# Substitutions in a minibinder against an Isoptericola transglutaminase superfamily protein

Target sequence: MSPRRQVGGLLRAARSGLVYLVAETGLRTVGLRRTAAVLGLRLGGAPGTTPRAAFDTARLTAGELRRLRIDRRVLRLRWVNGTCLRTALVLGHSLRSRDPQIVLGVRRDDGGHIRAHAWLRIDGTDLDPEGAAWLYREFEQAQTTGGSA

Starting binder sequence: MSSMGRFLDELRELASEGGPDRRFYRFVLDAKRFFRDLRREVRRAGGATRRIRREAFRRSRRLKRKYRPYFDGSMFVIFDLLDELLFSILNQ

Predicted starting complex, target first:
Amino acid sequence: MSPRRQVGGLLRAARSGLVYLVAETGLRTVGLRRTAAVLGLRLGGAPGTTPRAAFDTARLTAGELRRLRIDRRVLRLRWVNGTCLRTALVLGHSLRSRDPQIVLGVRRDDGGHIRAHAWLRIDGTDLDPEGAAWLYREFEQAQTTGGSA
Amino acid sequence: MSSMGRFLDELRELASEGGPDRRFYRFVLDAKRFFRDLRREVRRAGGATRRIRREAFRRSRRLKRKYRPYFDGSMFVIFDLLDELLFSILNQ
């Protein structure tokens, strides 16, 4: 591995770690709305909406795919709080040129317990590393003019 | 934000729709009471004083600690949304 490739890989991982620190600190100090805005994301979602098609990751460039792989690797570190919202914030920042929205939802599981989840929406399709977004009922996060059912 | 202001009302509706989840329903009622009382305190004082802020953070942590044992990690997104609502009230 060339020295230039090692430096590039380290810089990309360091950038992912920095974005995570911004997300974590922001959530703890200024809240989701401001944190998302700083990272280049919008809040989205509409109550009672139909299931969305999964985002086609073939539309991502090789560079974007590499960025997301590094992000996910950093988010899996033992010391990193890689919950679904932090994952959505970090991955969404990496894809910010595509105007991603953070979407939040809840559901009842088979045992009757309430579950909550967060994922990304790009161009009306859902990017969720867990592949479970279609199971959830969304919260309305945007202005009522844009999204009510 | 108005959408985030409706957050707890939407959770209450969900908790009622499919049958009783007593822990989740109680959590939503406790959270609604906490934020109602906090809004009242901020309004009476003409803003969020240092005392109001300190007490609000303490009460918020206590609320999360009370209910954390009953929720899995996926529910911690709800705790992050409570923080969003908290900051919206304290920073108005």

The target was a transglutaminase superfamily protein from an unclassified Isoptericola, or possibly one domain of it. The site combined hydrophobic strand residues (Leu104, Val106, Ile114, Ala116) and the loop residue Phe139 with a mostly helical patch around Leu27 to Arg34 and Cys84 to Arg86. It was rich in arginine, also including Arg33, Arg108, Arg115 and Arg137. The 92-residue binder engaged it mainly through helices 1 and 4.

All the structures and binding outcomes here were computed, and none was measured. Each variant was compared with the parent sequence, meaning the best design up to that point.

## 1. G18S+D21I+D72E+M75L

G18S+D21I+D72E+M75L was predicted to bind far more weakly. In the parent, loop residue Asp72 formed a salt bridge with target Arg115, while binder Gly18, Asp21 and Met75 only grazed the target between Arg108 and Ile114. The variant could not be placed reliably, so contacts did not explain the loss.

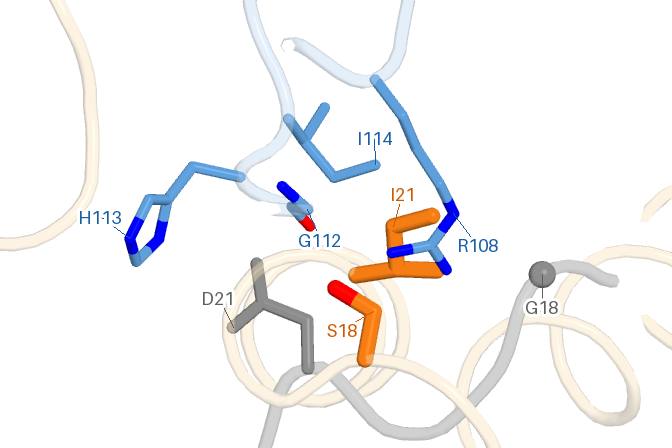
D21I and G18S, laid onto the parent's pose near target Arg108, His113 and Ile114, with old side chains gray, new ones orange and target residues blue. Throughout, dashed lines are the polar contacts of just the one model drawn; the text follows the consensus of the predictions, so the two can differ.

## 2. D80N+D83A+F87Y+N91P

D80N+D83A+F87Y+N91P, all in helix 4, gave a large predicted loss. Binder Asp80 had paired with target Arg86, and binder Phe87 had covered target Arg28 to Gly31; the other positions were peripheral. No dependable binding mode emerged. Neutralizing the aspartate and putting proline in a helix were both plausible causes.

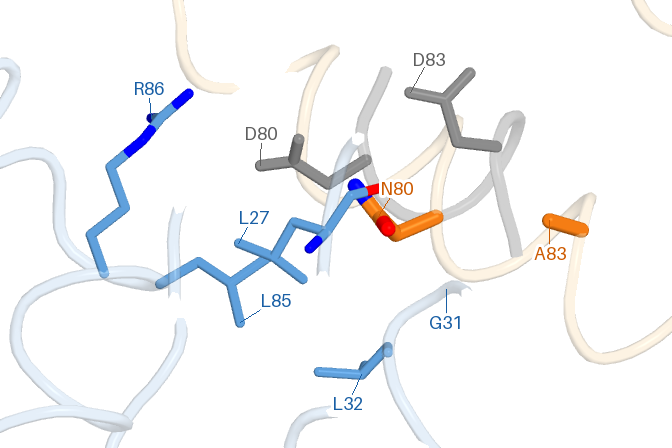
D80N and D83A near target Leu27, Leu85 and Arg86.

## 3. E10Q+L11Q+E17I+E84M

E10Q+L11Q+E17I+E84M came out far behind in the prediction. The parent's Glu10 and Leu11 had rested on target Phe139, and its Glu17 and Glu84 had formed salt bridges with target Arg137 and Arg33, respectively. The new geometry was uncertain, but removing acids opposite arginines while making a hydrophobic contact polar may have been too much together.

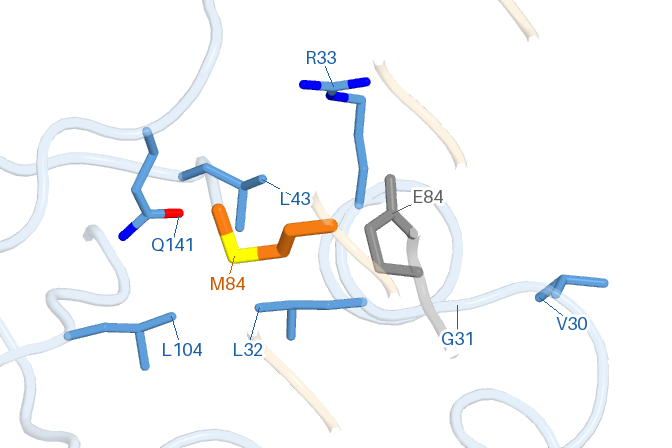
E84M beside target Gly31, Leu32 and Arg33.

## 4. I78S+L81M

The predicted effect of I78S+L81M was negative. On binder helix 4, Ile78 had packed against target Ala116 and Phe139, whereas serine made no lasting contact. Binder Met81 kept target Leu104 but traded Phe139 for Leu32. Poorer hydrophobic coverage around target Phe139 probably outweighed a new salt bridge from binder Glu10 to target Arg137.

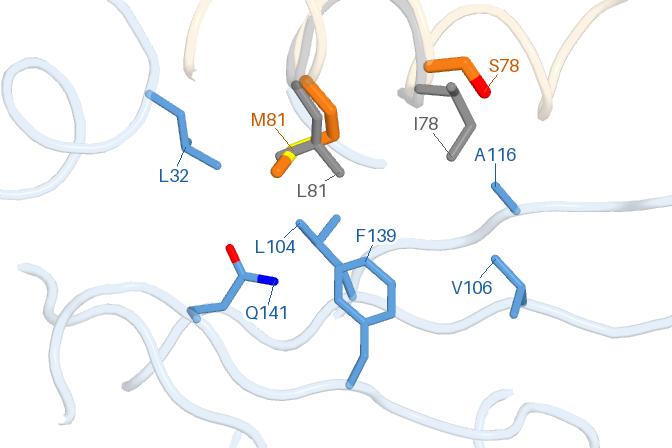
L81M and I78S with target Leu32, Leu104, Ala116 and Phe139.

## 5. S3T+L14F+F24M+D83W

S3T+L14F+F24M+D83W was predicted to bind much more weakly. In helix 1, binder Phe14 kept leucine's contacts with target Val106 and Ile114 and added packing against Arg107, Arg108 and Arg137. Binder Met24 still met target Ile114, while binder Thr3 and Trp83 made little or no contact. Apart from binder Phe87 losing target Gly31, little accounted for so large a drop.

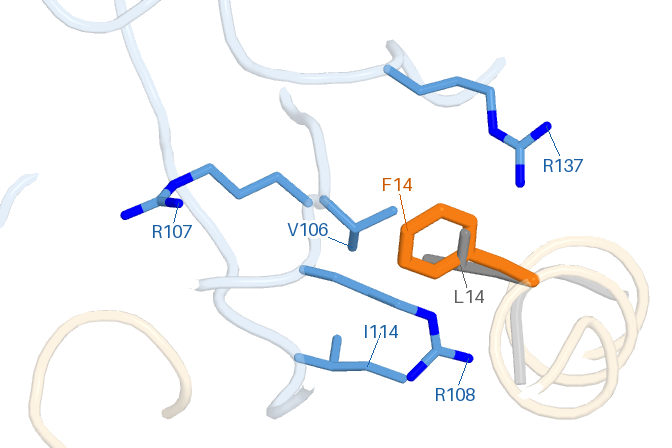
L14F among target Val106, Arg107, Arg108, Ile114 and Arg137.

## 6. S3L+F24M+D72K+V77W

S3L+F24M+D72K+V77W came out about level in the prediction and was not kept. Where binder Val77 had packed against target Ala116, tryptophan also reached Thr83 to Leu85, Leu104 and His117. Binder Leu3 gained target Leu104, Phe139 and Gln141, and binder Met24 stayed on target Ile114. Lysine at binder position 72, however, lost the salt bridge to target Arg115, so gains and losses may have cancelled.

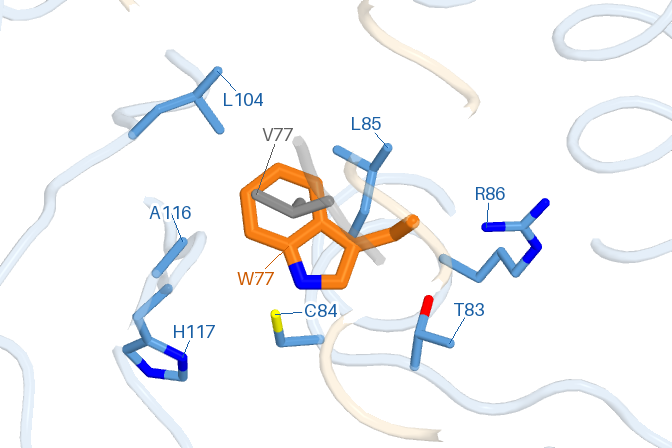
V77W with target Cys84, Leu85, Leu104, Ala116 and His117.

## 7. S3T+L14Q+E17S+I78Q

A large predicted loss followed S3T+L14Q+E17S+I78Q. Between them, binder Leu14 and Ile78 had covered target Val106, Ile114, Ala116 and Phe139, and binder Glu17 had paired with target Arg137. The variant had no trustworthy placement, but glutamine's polar amide was probably a poor match for those hydrophobic surfaces.

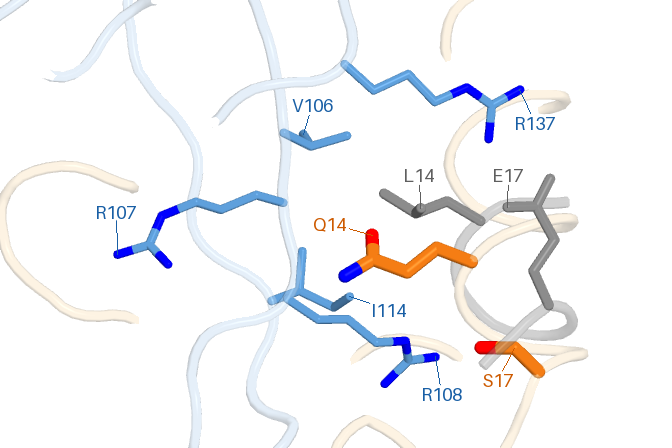
L14Q and E17S, laid onto the parent's pose near target Val106, Arg108, Ile114 and Arg137.

## 8. V77I+F87K

V77I+F87K fell far behind in the prediction. Binder Val77 had contacted target Ala116, and the ring of binder Phe87 had lain across target Arg28 to Gly31. No reliable complex was obtained. Replacing that ring with a positive charge near arginines seemed the likelier problem, although this variant did not separate the substitutions.

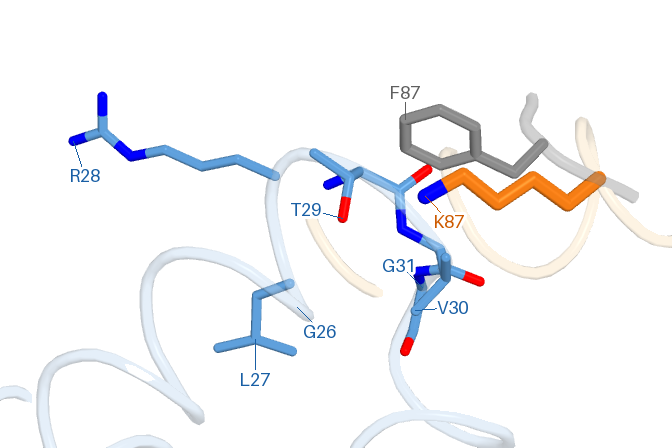
F87K beside target Arg28, Thr29, Val30 and Gly31.

## 9. F24V+D72Y

F24V+D72Y was predicted to bind more tightly and became the parent sequence. Binder Tyr72 replaced the salt bridge to target Arg115 with a hydrogen bond and still packed against it, as aromatic rings often do with arginine. In helix 2, the smaller binder Val24 only brushed target Ile114.

Elsewhere, binder Met4 reached target Gln141 and binder Glu10 paired with target Arg137, while binder Ala15 lost its backbone hydrogen bond to target Arg108. Either substitution, or a small shift of the whole binder, could have produced the gain.

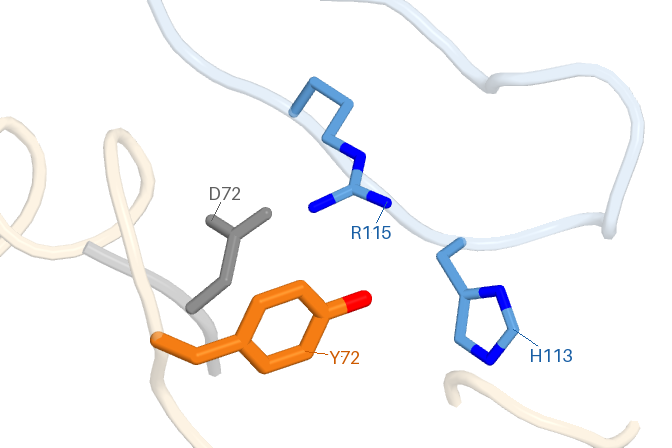
D72Y beside target His113 and Arg115.

## 10. P20A+Y72R+D80R+L81P

The predicted effect of P20A+Y72R+D80R+L81P was strongly negative. Binder Tyr72 and Asp80 had faced target Arg115 and Arg86, so arginines there risked repulsion. Binder Leu81 had packed against target Leu104 and Phe139 from within helix 4, which proline could distort. Without a credible pose, these remained inferences.

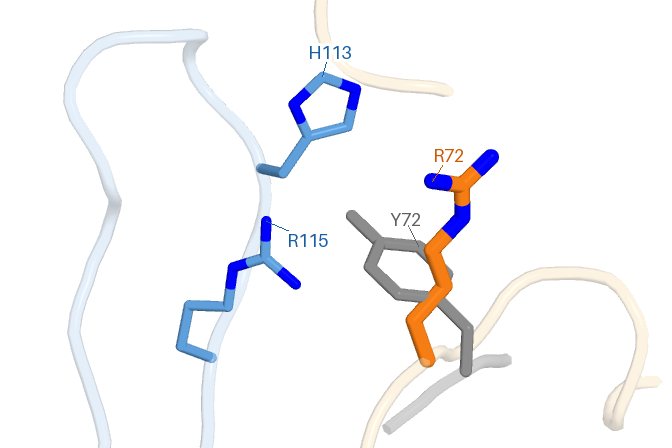
Y72R, laid onto the parent's pose beside target His113 and Arg115.

## 11. S2E+E13I+E17H+S74A

S2E+E13I+E17H+S74A was predicted to bind far more weakly. In this parent, Glu13 and Glu17 formed salt bridges with target Arg137 and Arg108, and binder Ser74 hydrogen bonded to the backbone of target Ala116. Binder Ser2 had no stable contact. The variant's position was unresolved, but removing those polar partners together was a reasonable explanation.

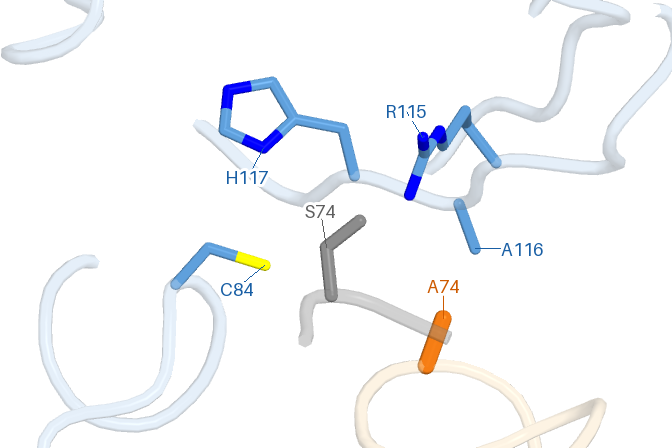
S74A, laid onto the parent's pose near target Cys84, Ala116 and His117.

## 12. S3A+D21S+S74D+V77I

S3A+D21S+S74D+V77I gave a predicted gain and was carried forward as the new parent sequence. Binder Val77 had sat loosely in the previous parent, whereas isoleucine, one carbon larger, packed against target Cys84, Leu85, Ala116 and His117. At binder position 74, the hydrogen bond moved from the backbone of target Ala116 to that of Cys84, although the new aspartate lay near target Glu130.

Binder Ala3 gave up a hydrogen bond to target Gln141, and binder Ser21 a salt bridge to target Arg108. A closer fit of helix 4 may have outweighed these costs, but no substitution was tested alone.

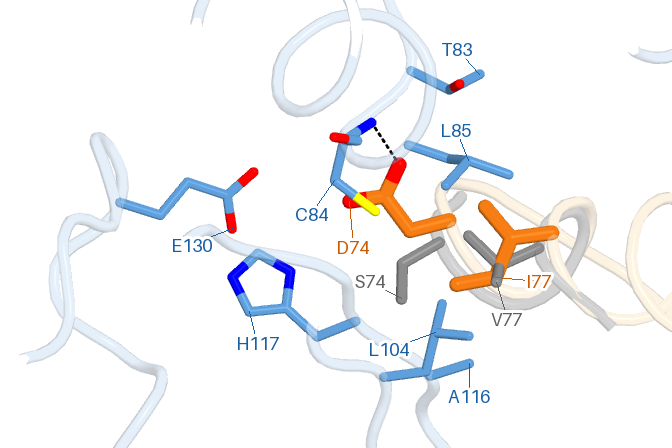
V77I and S74D with target Cys84, Leu85, Ala116, His117 and Glu130.

## 13. E10Q+P20K

E10Q+P20K left predicted binding essentially unchanged, and the parent was retained. Binder Gln10 lost the salt bridge to target Arg137 but stayed on Phe139 and hydrogen bonded to the backbone of Glu138 and Glu140. Binder Lys20 exchanged packing against target Gly112 for a hydrogen bond to the Gly111 backbone. The trades appeared to balance.

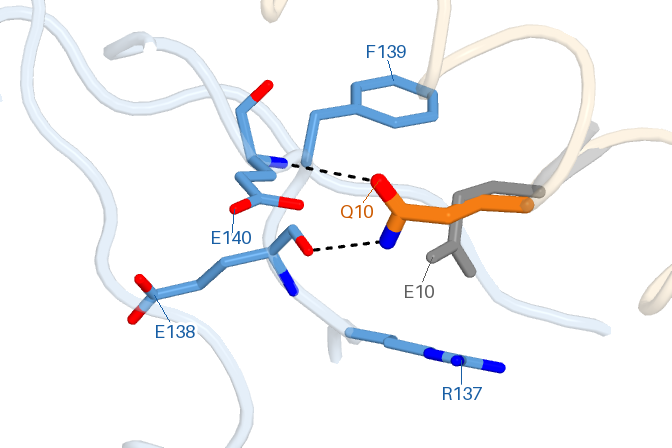
E10Q beside target Arg137, Glu138, Phe139 and Glu140.

## 14. E10Q+E84D

The predicted effect of E10Q+E84D was roughly neutral, so neither substitution was kept. Binder Gln10 behaved as before. The shorter binder Asp84 lost the salt bridge to target Arg33 but preserved hydrogen bonding to the backbone of Leu32 and Arg33, suggesting that this backbone interaction mattered more than the ion pair.

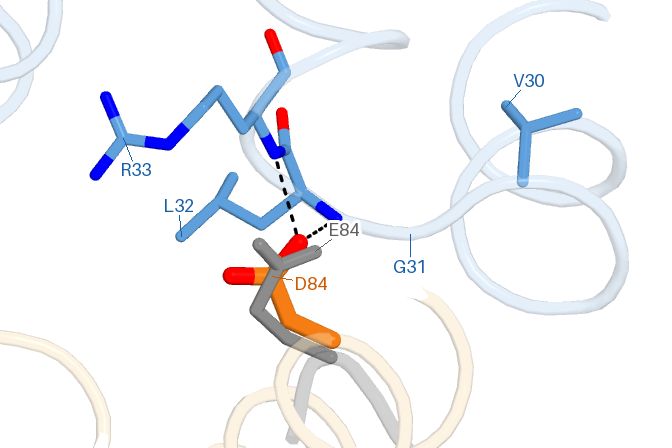
E84D beside target Gly31, Leu32 and Arg33.

## 15. S21N+F87L

S21N+F87L came out behind in the prediction. Binder Leu87 reached only target Thr29 and Val30, leaving Arg28 and Gly31, and binder Glu84 lost its packing against target Arg33. Binder Asn21 added hydrogen bonds to the backbone of target Gly112 and Ile114. The missing breadth of the aromatic ring was the more apparent cost.

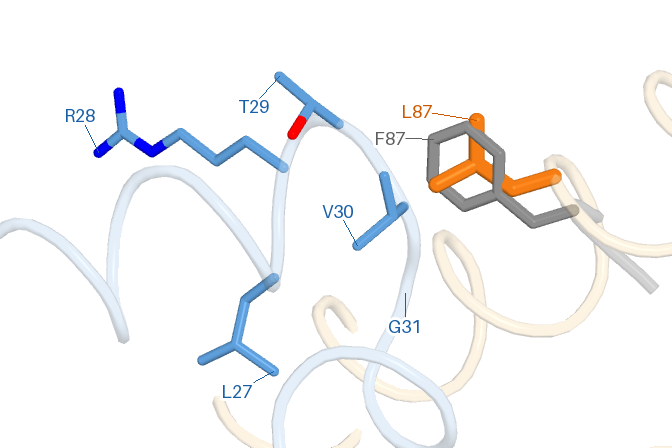
F87L with target Arg28, Thr29, Val30 and Gly31.

## 16. F7T+P20K

F7T+P20K was predicted to bind more weakly. Binder Thr7 still touched target Phe139, but binder Glu10 no longer did, and binder Lys20 kept only target His113. Because P20K had been tolerated in variant 13, suspicion fell on F7T, which left a small polar side chain against the target's ring.

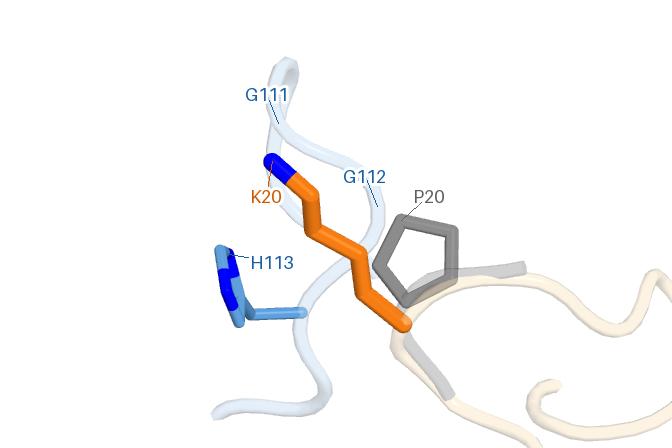
P20K near target Gly111, Gly112 and His113.

## 17. S21M+Y72D

S21M+Y72D produced a large predicted loss. Binder Asp72 restored the salt bridge to target Arg115. Binder Met21 packed against target His113 as well as Ile114, while binder Pro20 lost target Gly112 and His113. Methionine may have displaced the binder's loop, or the tyrosine may have been missed, but the contacts hardly explained the size of the effect.

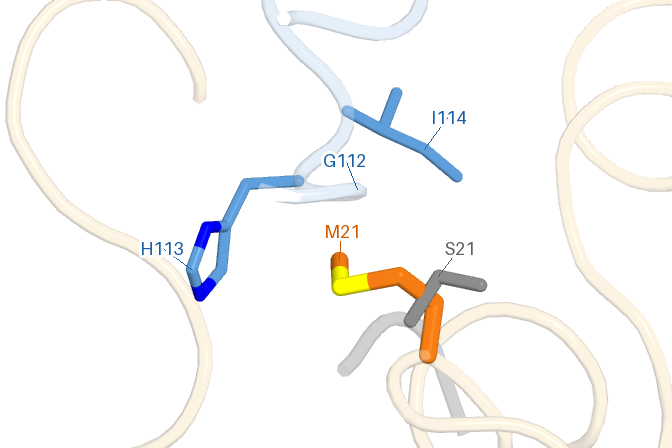
S21M beside target Gly112, His113 and Ile114.

## 18. A3T+E84R

For A3T+E84R, the predicted effect was negative. Binder Arg84 lost glutamate's hydrogen bonds to the backbone of target Leu32 and Arg33 and set a like charge beside that arginine. It bonded to target Gln141 instead, and binder Thr3 gained packing against target Glu140 and Gln141. The charge reversal probably cost more than these additions returned.

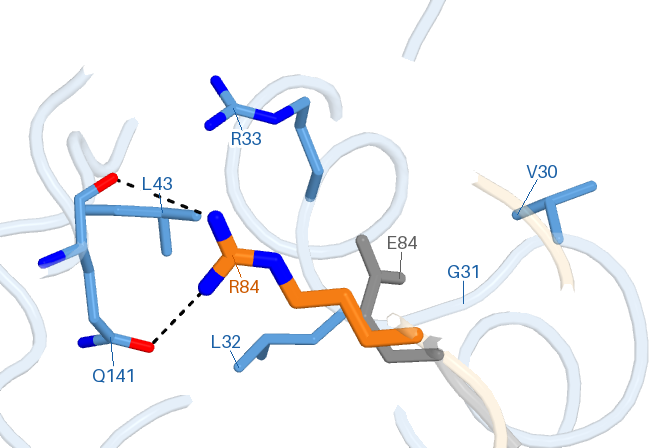
E84R with target Leu32, Arg33 and Gln141.

## The resulting design

The best design was variant 12: MSAMGRFLDELRELASEGGPSRRVYRFVLDAKRFFRDLRREVRRAGGATRRIRREAFRRSRRLKRKYRPYFYGDMFIIFDLLDELLFSILNQ

It carried S3A+D21S+F24V+D72Y+S74D+V77I, had a confidently modelled interface and was predicted to bind more tightly than the start.

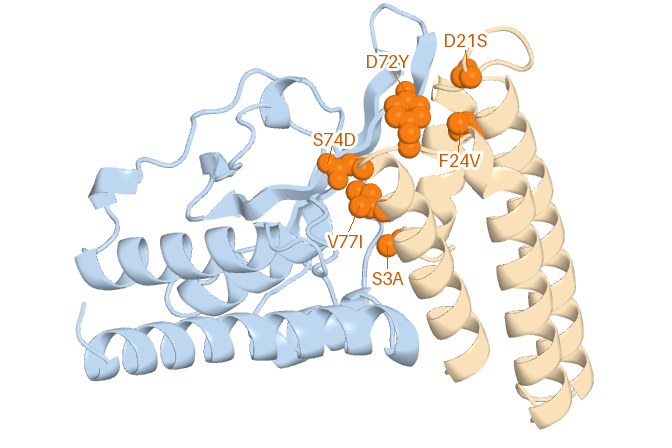
The whole final complex, with the target pale blue, the binder pale orange and side chains that differ from the start as orange spheres.

## What this target wants from a binder

The predictions favored a hydrophobic center, with binder Phe7 and Leu81 on target Phe139, binder Leu11 and Leu14 on target Val106, and binder Ile77 and Ile78 around target Ala116. They also favored the broad ring of binder Phe87 across target Arg28 to Gly31. Since substitutions always came in groups, these preferences were inferred.

Around that center, the favored design placed binder Asp80 at target Arg86, binder Tyr72 at target Arg115, binder Asp74 at the backbone of target Cys84, and a small binder Ser21 at target Ile114. Binder position 84 accepted either acid against the backbone of target Leu32 and Arg33, and binder position 10 accepted glutamate or glutamine.

The predictions argued against positive charges at binder positions 80, 84 and 87, polar replacements in the hydrophobic center, proline in helix 4, and removing several arginine-facing acids at once. Extra bulk was no dependable remedy, since variants carrying Phe14, Met21 or Trp77 made new contacts without a predicted gain.